The target is an acyl carrier protein from Sphingomonadales, with the sequence: MQPEAAKALIADHLAVGLDAVRDDACFASDLGADSLDMIELAMRFEEELDIAIDDNETEACETVRDALDLLTSKIVERKAA

The starting design is a 77-residue minibinder: PSAPELIDRTLNAILELRATPARDRRRAAEIRDRVNALLDELDKAVKAEKSPVKKAEYKDKHEQLQNLLEKVLEKFQ

The site is largely helical. Target residues Leu36, Ile39 and Met43 form a hydrophobic patch, bordered by Ser35 and the acidic Asp34, Asp37, Glu40, Glu46, Glu47 and Asp55. The binder meets it with Leu11, Leu15 and Arg18 on helix 1, and Lys61, Gln64, Leu65, Leu68 and Lys71 on helix 3.

All structures and changes in binding described here come from computation, not measurement. Each round makes substitutions in the parent, the best binder design so far.

## Round 1

As far as binding the target goes, p.Arg18Gln with p.Gln64Lys and p.Leu65Ser is predicted to be strongly detrimental. In the parent, Arg18 forms salt bridges with target Glu46 and Asp55, Gln64 hydrogen-bonds to Asp37 and Glu40, and Leu65 rests against Leu36. The variant cannot be placed reliably, perhaps because it gives up both a charge at 18 and hydrophobic surface at 65.

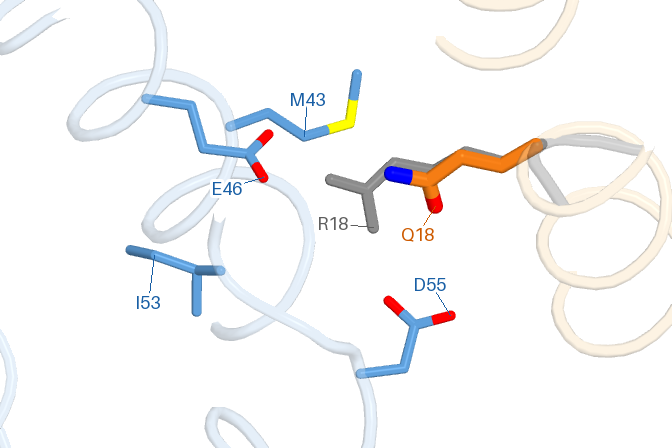
The p.Arg18Gln substitution laid onto the parent's pose, with the old side chain gray, the new one orange and target Met43, Glu46, Ile53 and Asp55 blue. Dashes in these pictures mark polar contacts in a single prediction; the description keeps to bonds found in a majority of the models.

## Round 2

Predicted binding by the p.Leu15Trp, p.Arg18Thr and p.Lys61Thr variant trails far behind the parent's, and no dependable complex emerges. Threonine cannot reproduce the salt bridges of Arg18, or that of Lys61 to target Asp34. Tryptophan may also be too bulky where Leu15 meets target Ile39 and Asp55.

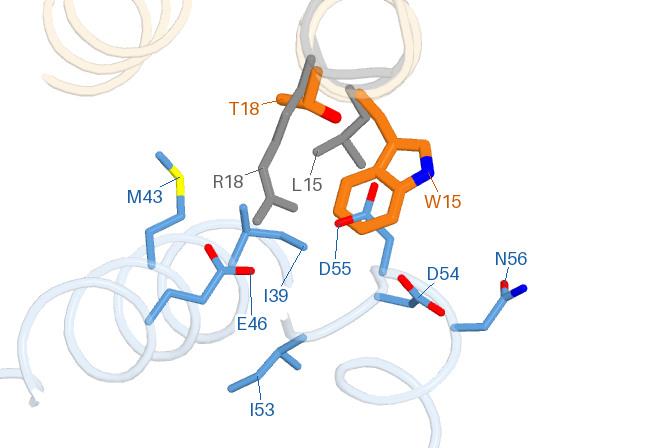
The p.Leu15Trp and p.Arg18Thr substitutions on the parent's pose, near target Ile39, Glu46 and Asp55.

## Round 3

Pairing p.Leu15Lys with p.Lys61Ile is likely a major setback. The variant's position is uncertain, but the parent's contacts suggest a mismatch at both sites: a charge arrives beside hydrophobic target Ile39, while target Asp34 loses its charged partner.

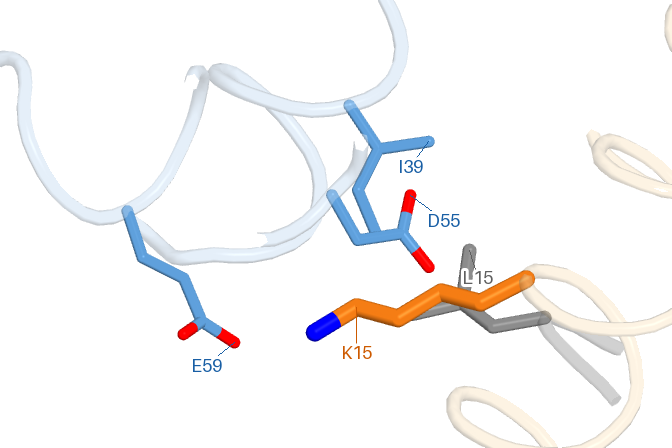
The p.Leu15Lys substitution with target Ile39, Asp55 and Glu59.

## Round 4

For binding, p.Leu11Ala with p.Leu65Asn is computed to be highly detrimental. Both leucines cover target Leu36 in the parent, and Leu11 also touches Ser35. A small alanine and a polar asparagine would cover this surface poorly, which may be why the variant finds no convincing fit.

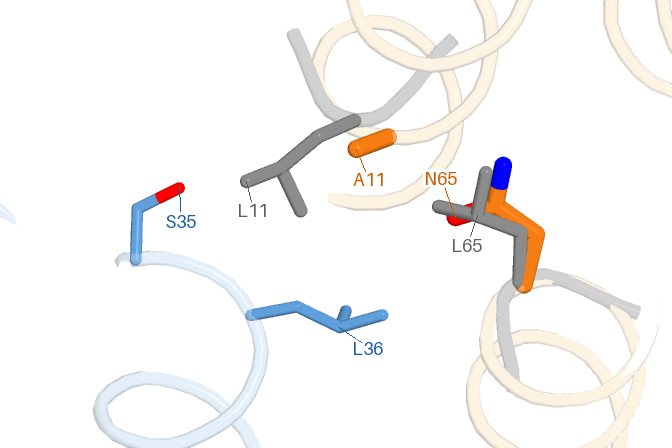
The p.Leu11Ala and p.Leu65Asn substitutions with target Ser35 and Leu36.

## Round 5

Modelled binding by the p.Leu11Phe and p.Arg18Lys variant far surpasses that of the parent. Phe11 keeps the contacts with target Ser35 and Leu36 and extends to Ile39. Lys18 gives up the salt bridge to target Glu46, retains the one to Asp55, and lies against Ile39, Met43 and Asp55, while binder Leu15 loses touch with Asp55.

Fuller coverage of the hydrophobic patch plausibly explains the gain, though either substitution could contribute. Both are carried forward in the new parent.

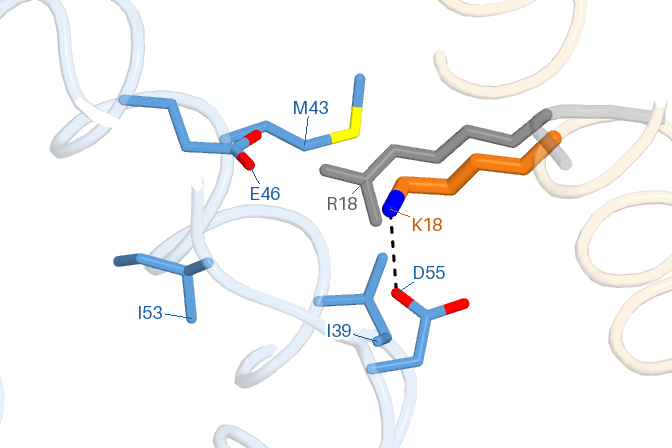
The p.Arg18Lys substitution with target Ile39, Met43, Glu46 and Asp55.

## Round 6

Together, p.Lys18Ala, p.Lys61Thr and p.Leu65Met are likely a severe setback. No trustworthy arrangement is obtained. Removing the lysines that pair with target Asp55 and Asp34 seems a likelier cause than the conservative exchange beside Leu36, but the effects are not separated.

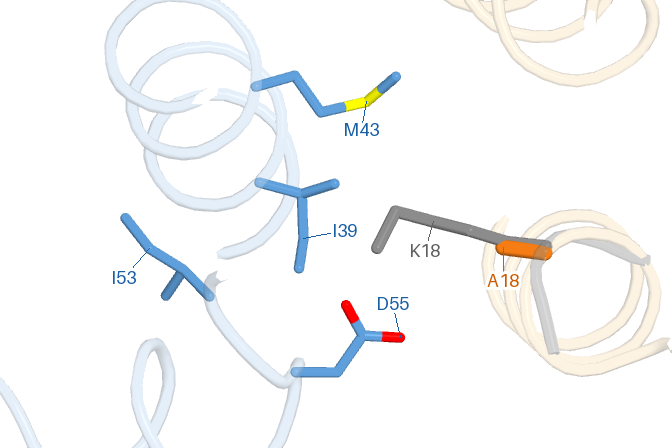
The p.Lys18Ala substitution on the parent's pose, near target Ile39, Met43 and Asp55.

## Round 7

Where binding is concerned, p.Phe11Met with p.Lys61Arg and p.Gln64Met is expected to be very detrimental. The new contacts cannot be assigned. Position 61 stays positive, so suspicion falls on the loss of the ring at 11 and of the amide at 64 that hydrogen-bonds to target Asp37 and Glu40.

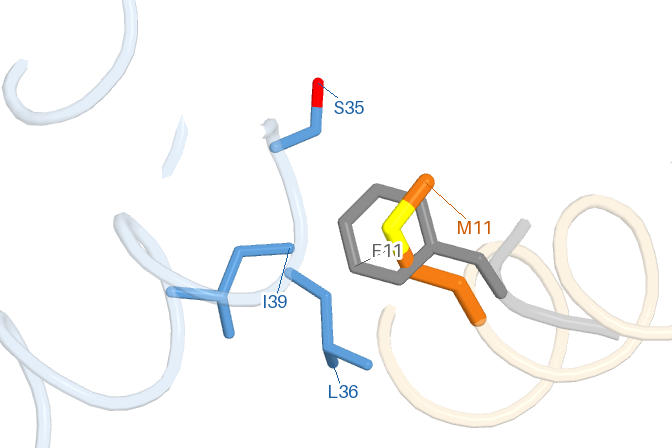
The p.Phe11Met substitution with target Ser35, Leu36 and Ile39.

## Round 8

Computed binding by the p.Phe11Gln and p.Lys18Phe variant falls far short of the parent's, with no well-defined complex. Helix 1 would now offer a polar amide to target Leu36 and Ile39 and an uncharged ring to Asp55, probably a poor match in each place.

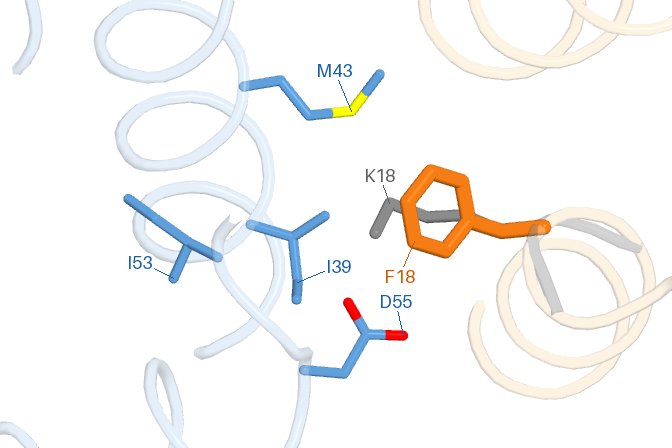
The p.Lys18Phe substitution on the parent's pose, near target Ile39, Met43 and Asp55.

## Round 9

Combining p.Phe11Leu, p.Lys18Arg and p.Glu70Gln is likely a large setback. Helix 1 reverts to its starting sequence: Leu11 no longer reaches target Ile39, and Arg18 bridges Glu46 and Asp55 but leaves the hydrophobic patch. Binder Leu68 picks up Ile39, and position 70 has no lasting contact before or after. The result appears to mirror round 5.

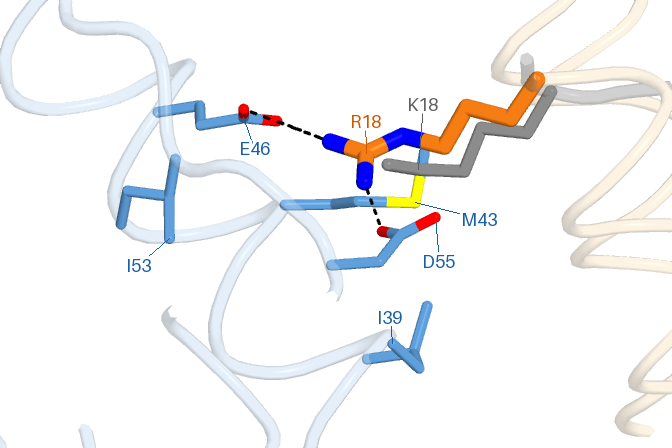
The p.Lys18Arg substitution with target Ile39, Met43, Glu46 and Asp55.

## Round 10

As far as binding goes, p.Phe11Leu with p.Leu68Ile and p.Lys71Glu is predicted to be sharply detrimental. Leu11 only grazes target Leu36 and Ile39. Glu71 still touches target Met43, but replaces a salt bridge to Glu47 with a nearby like charge, and binder Lys18 shifts from Asp55 to Glu46. Ile68 adds contact with target Ile39 and Glu40, apparently too little to offset thinner packing at 11 and probable repulsion at 71.

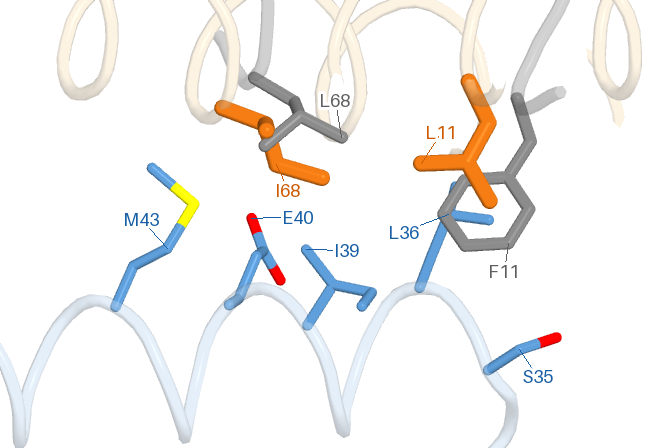
The p.Leu68Ile and p.Phe11Leu substitutions with target Leu36, Ile39, Glu40 and Met43.

## Round 11

Binding by the p.Phe11Leu and p.Leu15Met variant is expected to trail the parent's by a wide margin. Here Leu11 touches the same target residues as Phe11, while Met15 keeps target Ile39 and takes over packing against Asp55 from binder Lys18. These contacts do not explain so large a drop, although the ring is again missing.

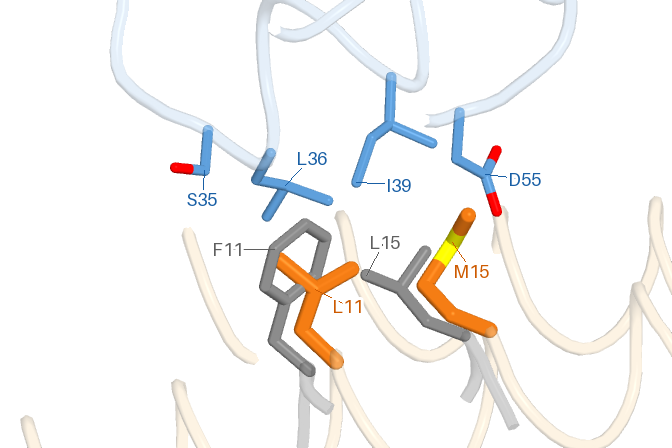
The p.Phe11Leu and p.Leu15Met substitutions with target Ser35, Leu36, Ile39 and Asp55.

## Round 12

On helix 3, p.Gln64Phe with p.Leu65Arg and p.Leu68Glu is likely a serious setback. The variant has no reliable placement. Its chemistry seems inverted relative to the site, with charges replacing the leucines that meet target Leu36 and Met43, and a nonpolar ring replacing the hydrogen-bond donor to Asp37 and Glu40.

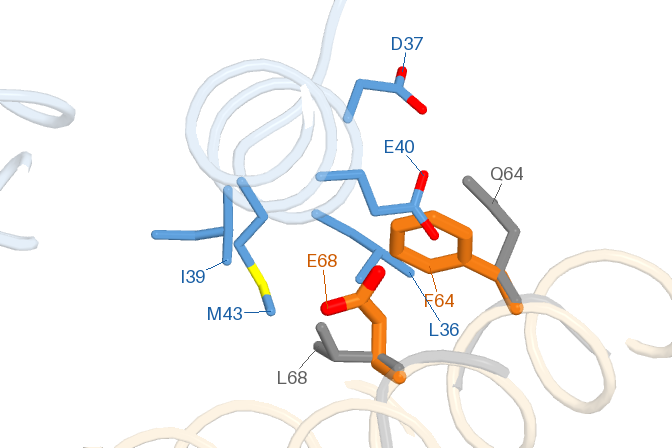
The p.Gln64Phe and p.Leu68Glu substitutions on the parent's pose, near target Leu36, Asp37, Glu40 and Met43.

## Round 13

In terms of predicted binding, p.Lys18His with p.Gln64Trp and p.Val72Met is heavily detrimental. The binding mode is unresolved. Mostly neutral histidine would be a poorer partner for target Asp55, and tryptophan is unlikely to reproduce the hydrogen bonds of Gln64. Binder Val72 only brushes target Met43, so the effect of enlarging it is unclear.

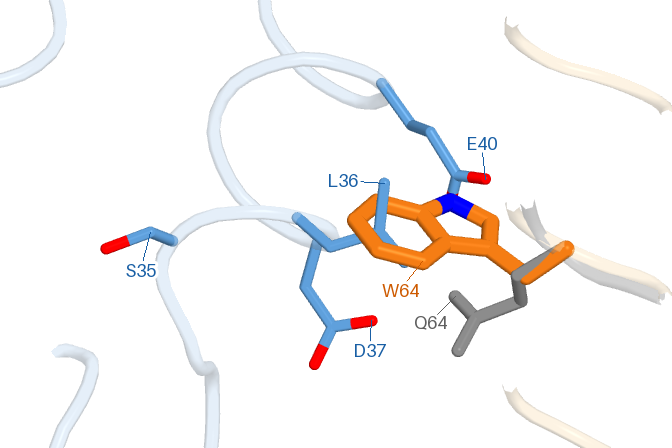
The p.Gln64Trp substitution on the parent's pose, near target Leu36, Asp37 and Glu40.

## Round 14

Modelled binding by the p.Lys18Arg and p.Glu74Arg variant trails that of the parent. Arg18 bridges target Glu46 and Asp55 and hydrogen-bonds to the Ile53 backbone, but lacks the lysine's packing against Ile39 and Met43. Position 74, previously without a steady partner, pairs with target Glu47 as binder Lys71 lets go of it. That exchange may add little to set against the lost packing.

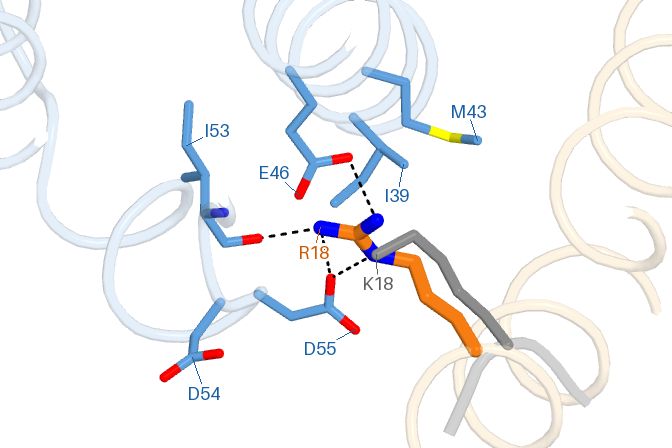
The p.Lys18Arg substitution with target Met43, Glu46, Ile53 and Asp55.

## Round 15

The set p.Phe11Ile, p.Lys61Asn and p.Leu68Ile is likely a setback. Ile11 retains only target Leu36, and Asn61 touches Leu36 instead of bridging to Asp34. Binder Leu15 moves from target Ile39 to Asp55, and Lys18 from Asp55 to Glu46. Ile68 again spreads across target Ile39, Glu40 and Met43, seemingly without making up for the losses.

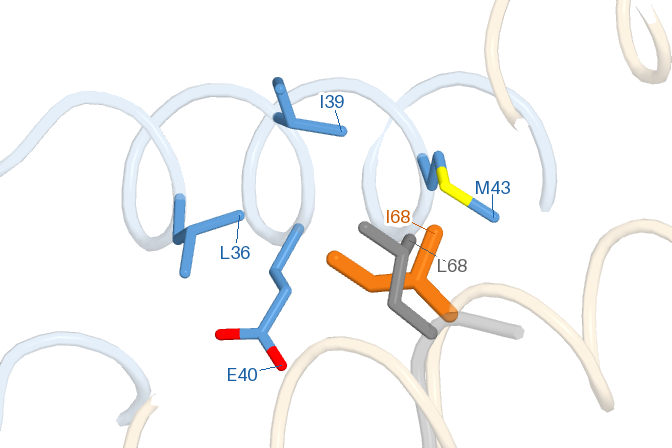
The p.Leu68Ile substitution with target Leu36, Ile39, Glu40 and Met43.

## Round 16

As far as binding the target goes, p.Lys18Arg with p.Gln64Arg and p.Glu74Arg is predicted to be beneficial. Arg64 still lies against target Leu36, and now forms salt bridges with Asp37 and Glu40 where glutamine made hydrogen bonds. Arg18 engages target Glu46, Asp55 and the Ile53 backbone. Binder Leu68 gains target Ile39, Lys71 releases Met43 and Glu47, and Arg74 has no stable contact.

This variant differs from that of round 14 only by p.Gln64Arg, which isolates its benefit in this background. Arginine probably suits the position because its aliphatic stem can cover a leucine while its charged tip meets the neighbouring carboxylates. All three substitutions pass into the new parent.

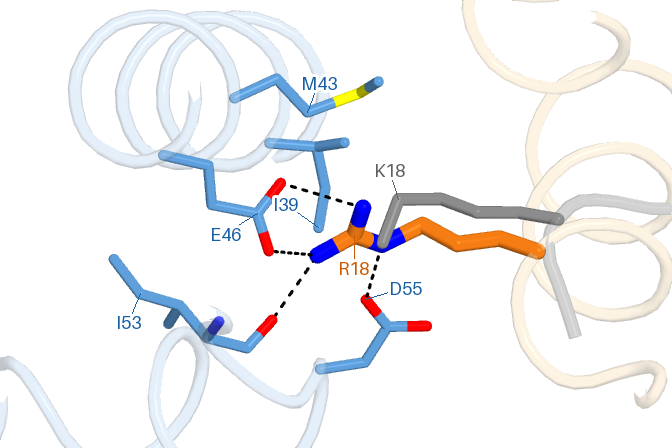
The p.Lys18Arg substitution with target Ile39, Glu46, Ile53 and Asp55.

## Round 17

Predicted binding by the p.Arg64Tyr, p.Leu65Val and p.Leu68Asn variant lags far behind the parent's, and no credible complex is found. Tyrosine cannot form salt bridges with target Asp37 and Glu40, and asparagine is probably too polar for Ile39 and Met43. Binder Leu65 only skims target Leu36 in this parent, so shortening it may matter less.

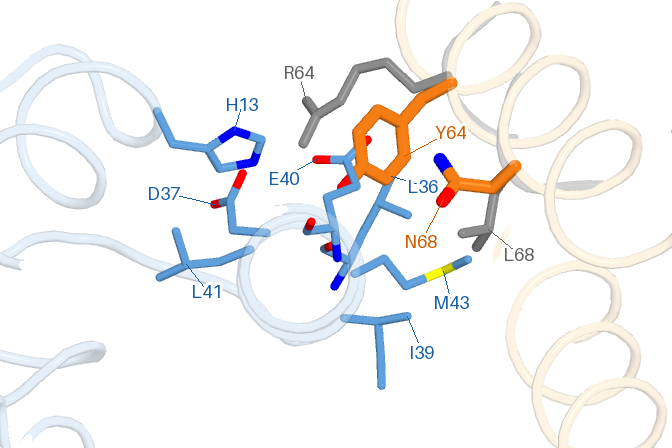
The p.Arg64Tyr and p.Leu68Asn substitutions on the parent's pose, near target Asp37, Ile39, Glu40 and Met43.

## Round 18

Pairing p.Arg64Glu with p.Leu68Ala is likely a major setback. Although the variant's orientation is uncertain, glutamate would presumably be repelled by target Asp37 and Glu40, and alanine would leave Ile39 and Met43 less covered.

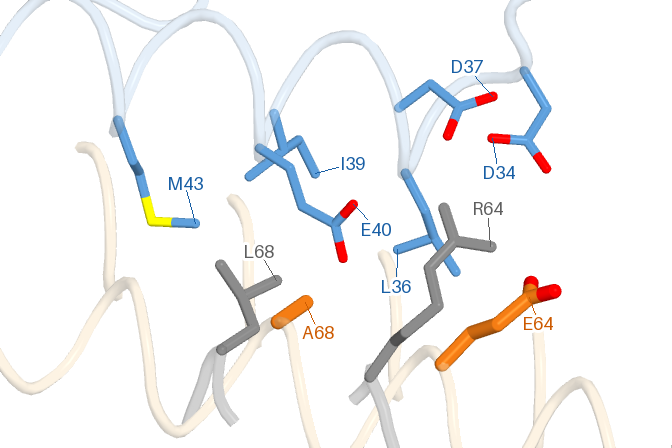
The p.Arg64Glu and p.Leu68Ala substitutions with target Asp37, Ile39, Glu40 and Met43.

## The resulting design

The best design overall is that of round 16: PSAPELIDRTFNAILELRATPARDRRRAAEIRDRVNALLDELDKAVKAEKSPVKKAEYKDKHERLQNLLEKVLRKFQ

It is predicted to bind far better than the starting design, with a confidently modelled interface. Its net substitutions are p.Leu11Phe, p.Gln64Arg and p.Glu74Arg, position 18 having returned to arginine.

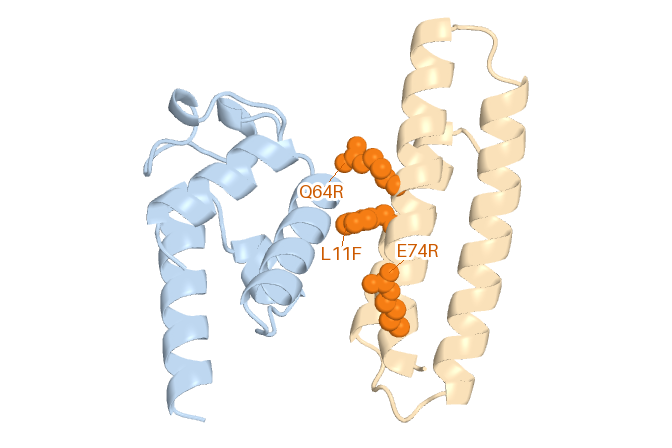
The final complex, with the target pale blue, the binder pale orange and side chains that differ from the start as orange spheres.

The predictions favor a binder that covers the hydrophobic patch and places positive charges against the acids around it. Coverage comes from Phe11 on target Ser35, Leu36 and Ile39, Leu15 on Ile39, Leu68 on Ile39 and Met43, and Val72 on Met43. Every variant that replaces Phe11 fares worse, though each also carries other substitutions.

Among the charges, the clearest preference is for arginine at 64, facing target Asp37 and Glu40. The favored designs also keep lysine at 61 for target Asp34, and lysine or arginine at 18 for Asp55. Arg74 has no demonstrated benefit of its own.

With the caveat that these changes are only tried in combination, the predictions argue against small or polar side chains over the hydrophobic patch, neutral residues at 18 or 61, hydrophobic or aromatic residues at 64, and acidic residues at 64, 68 or 71.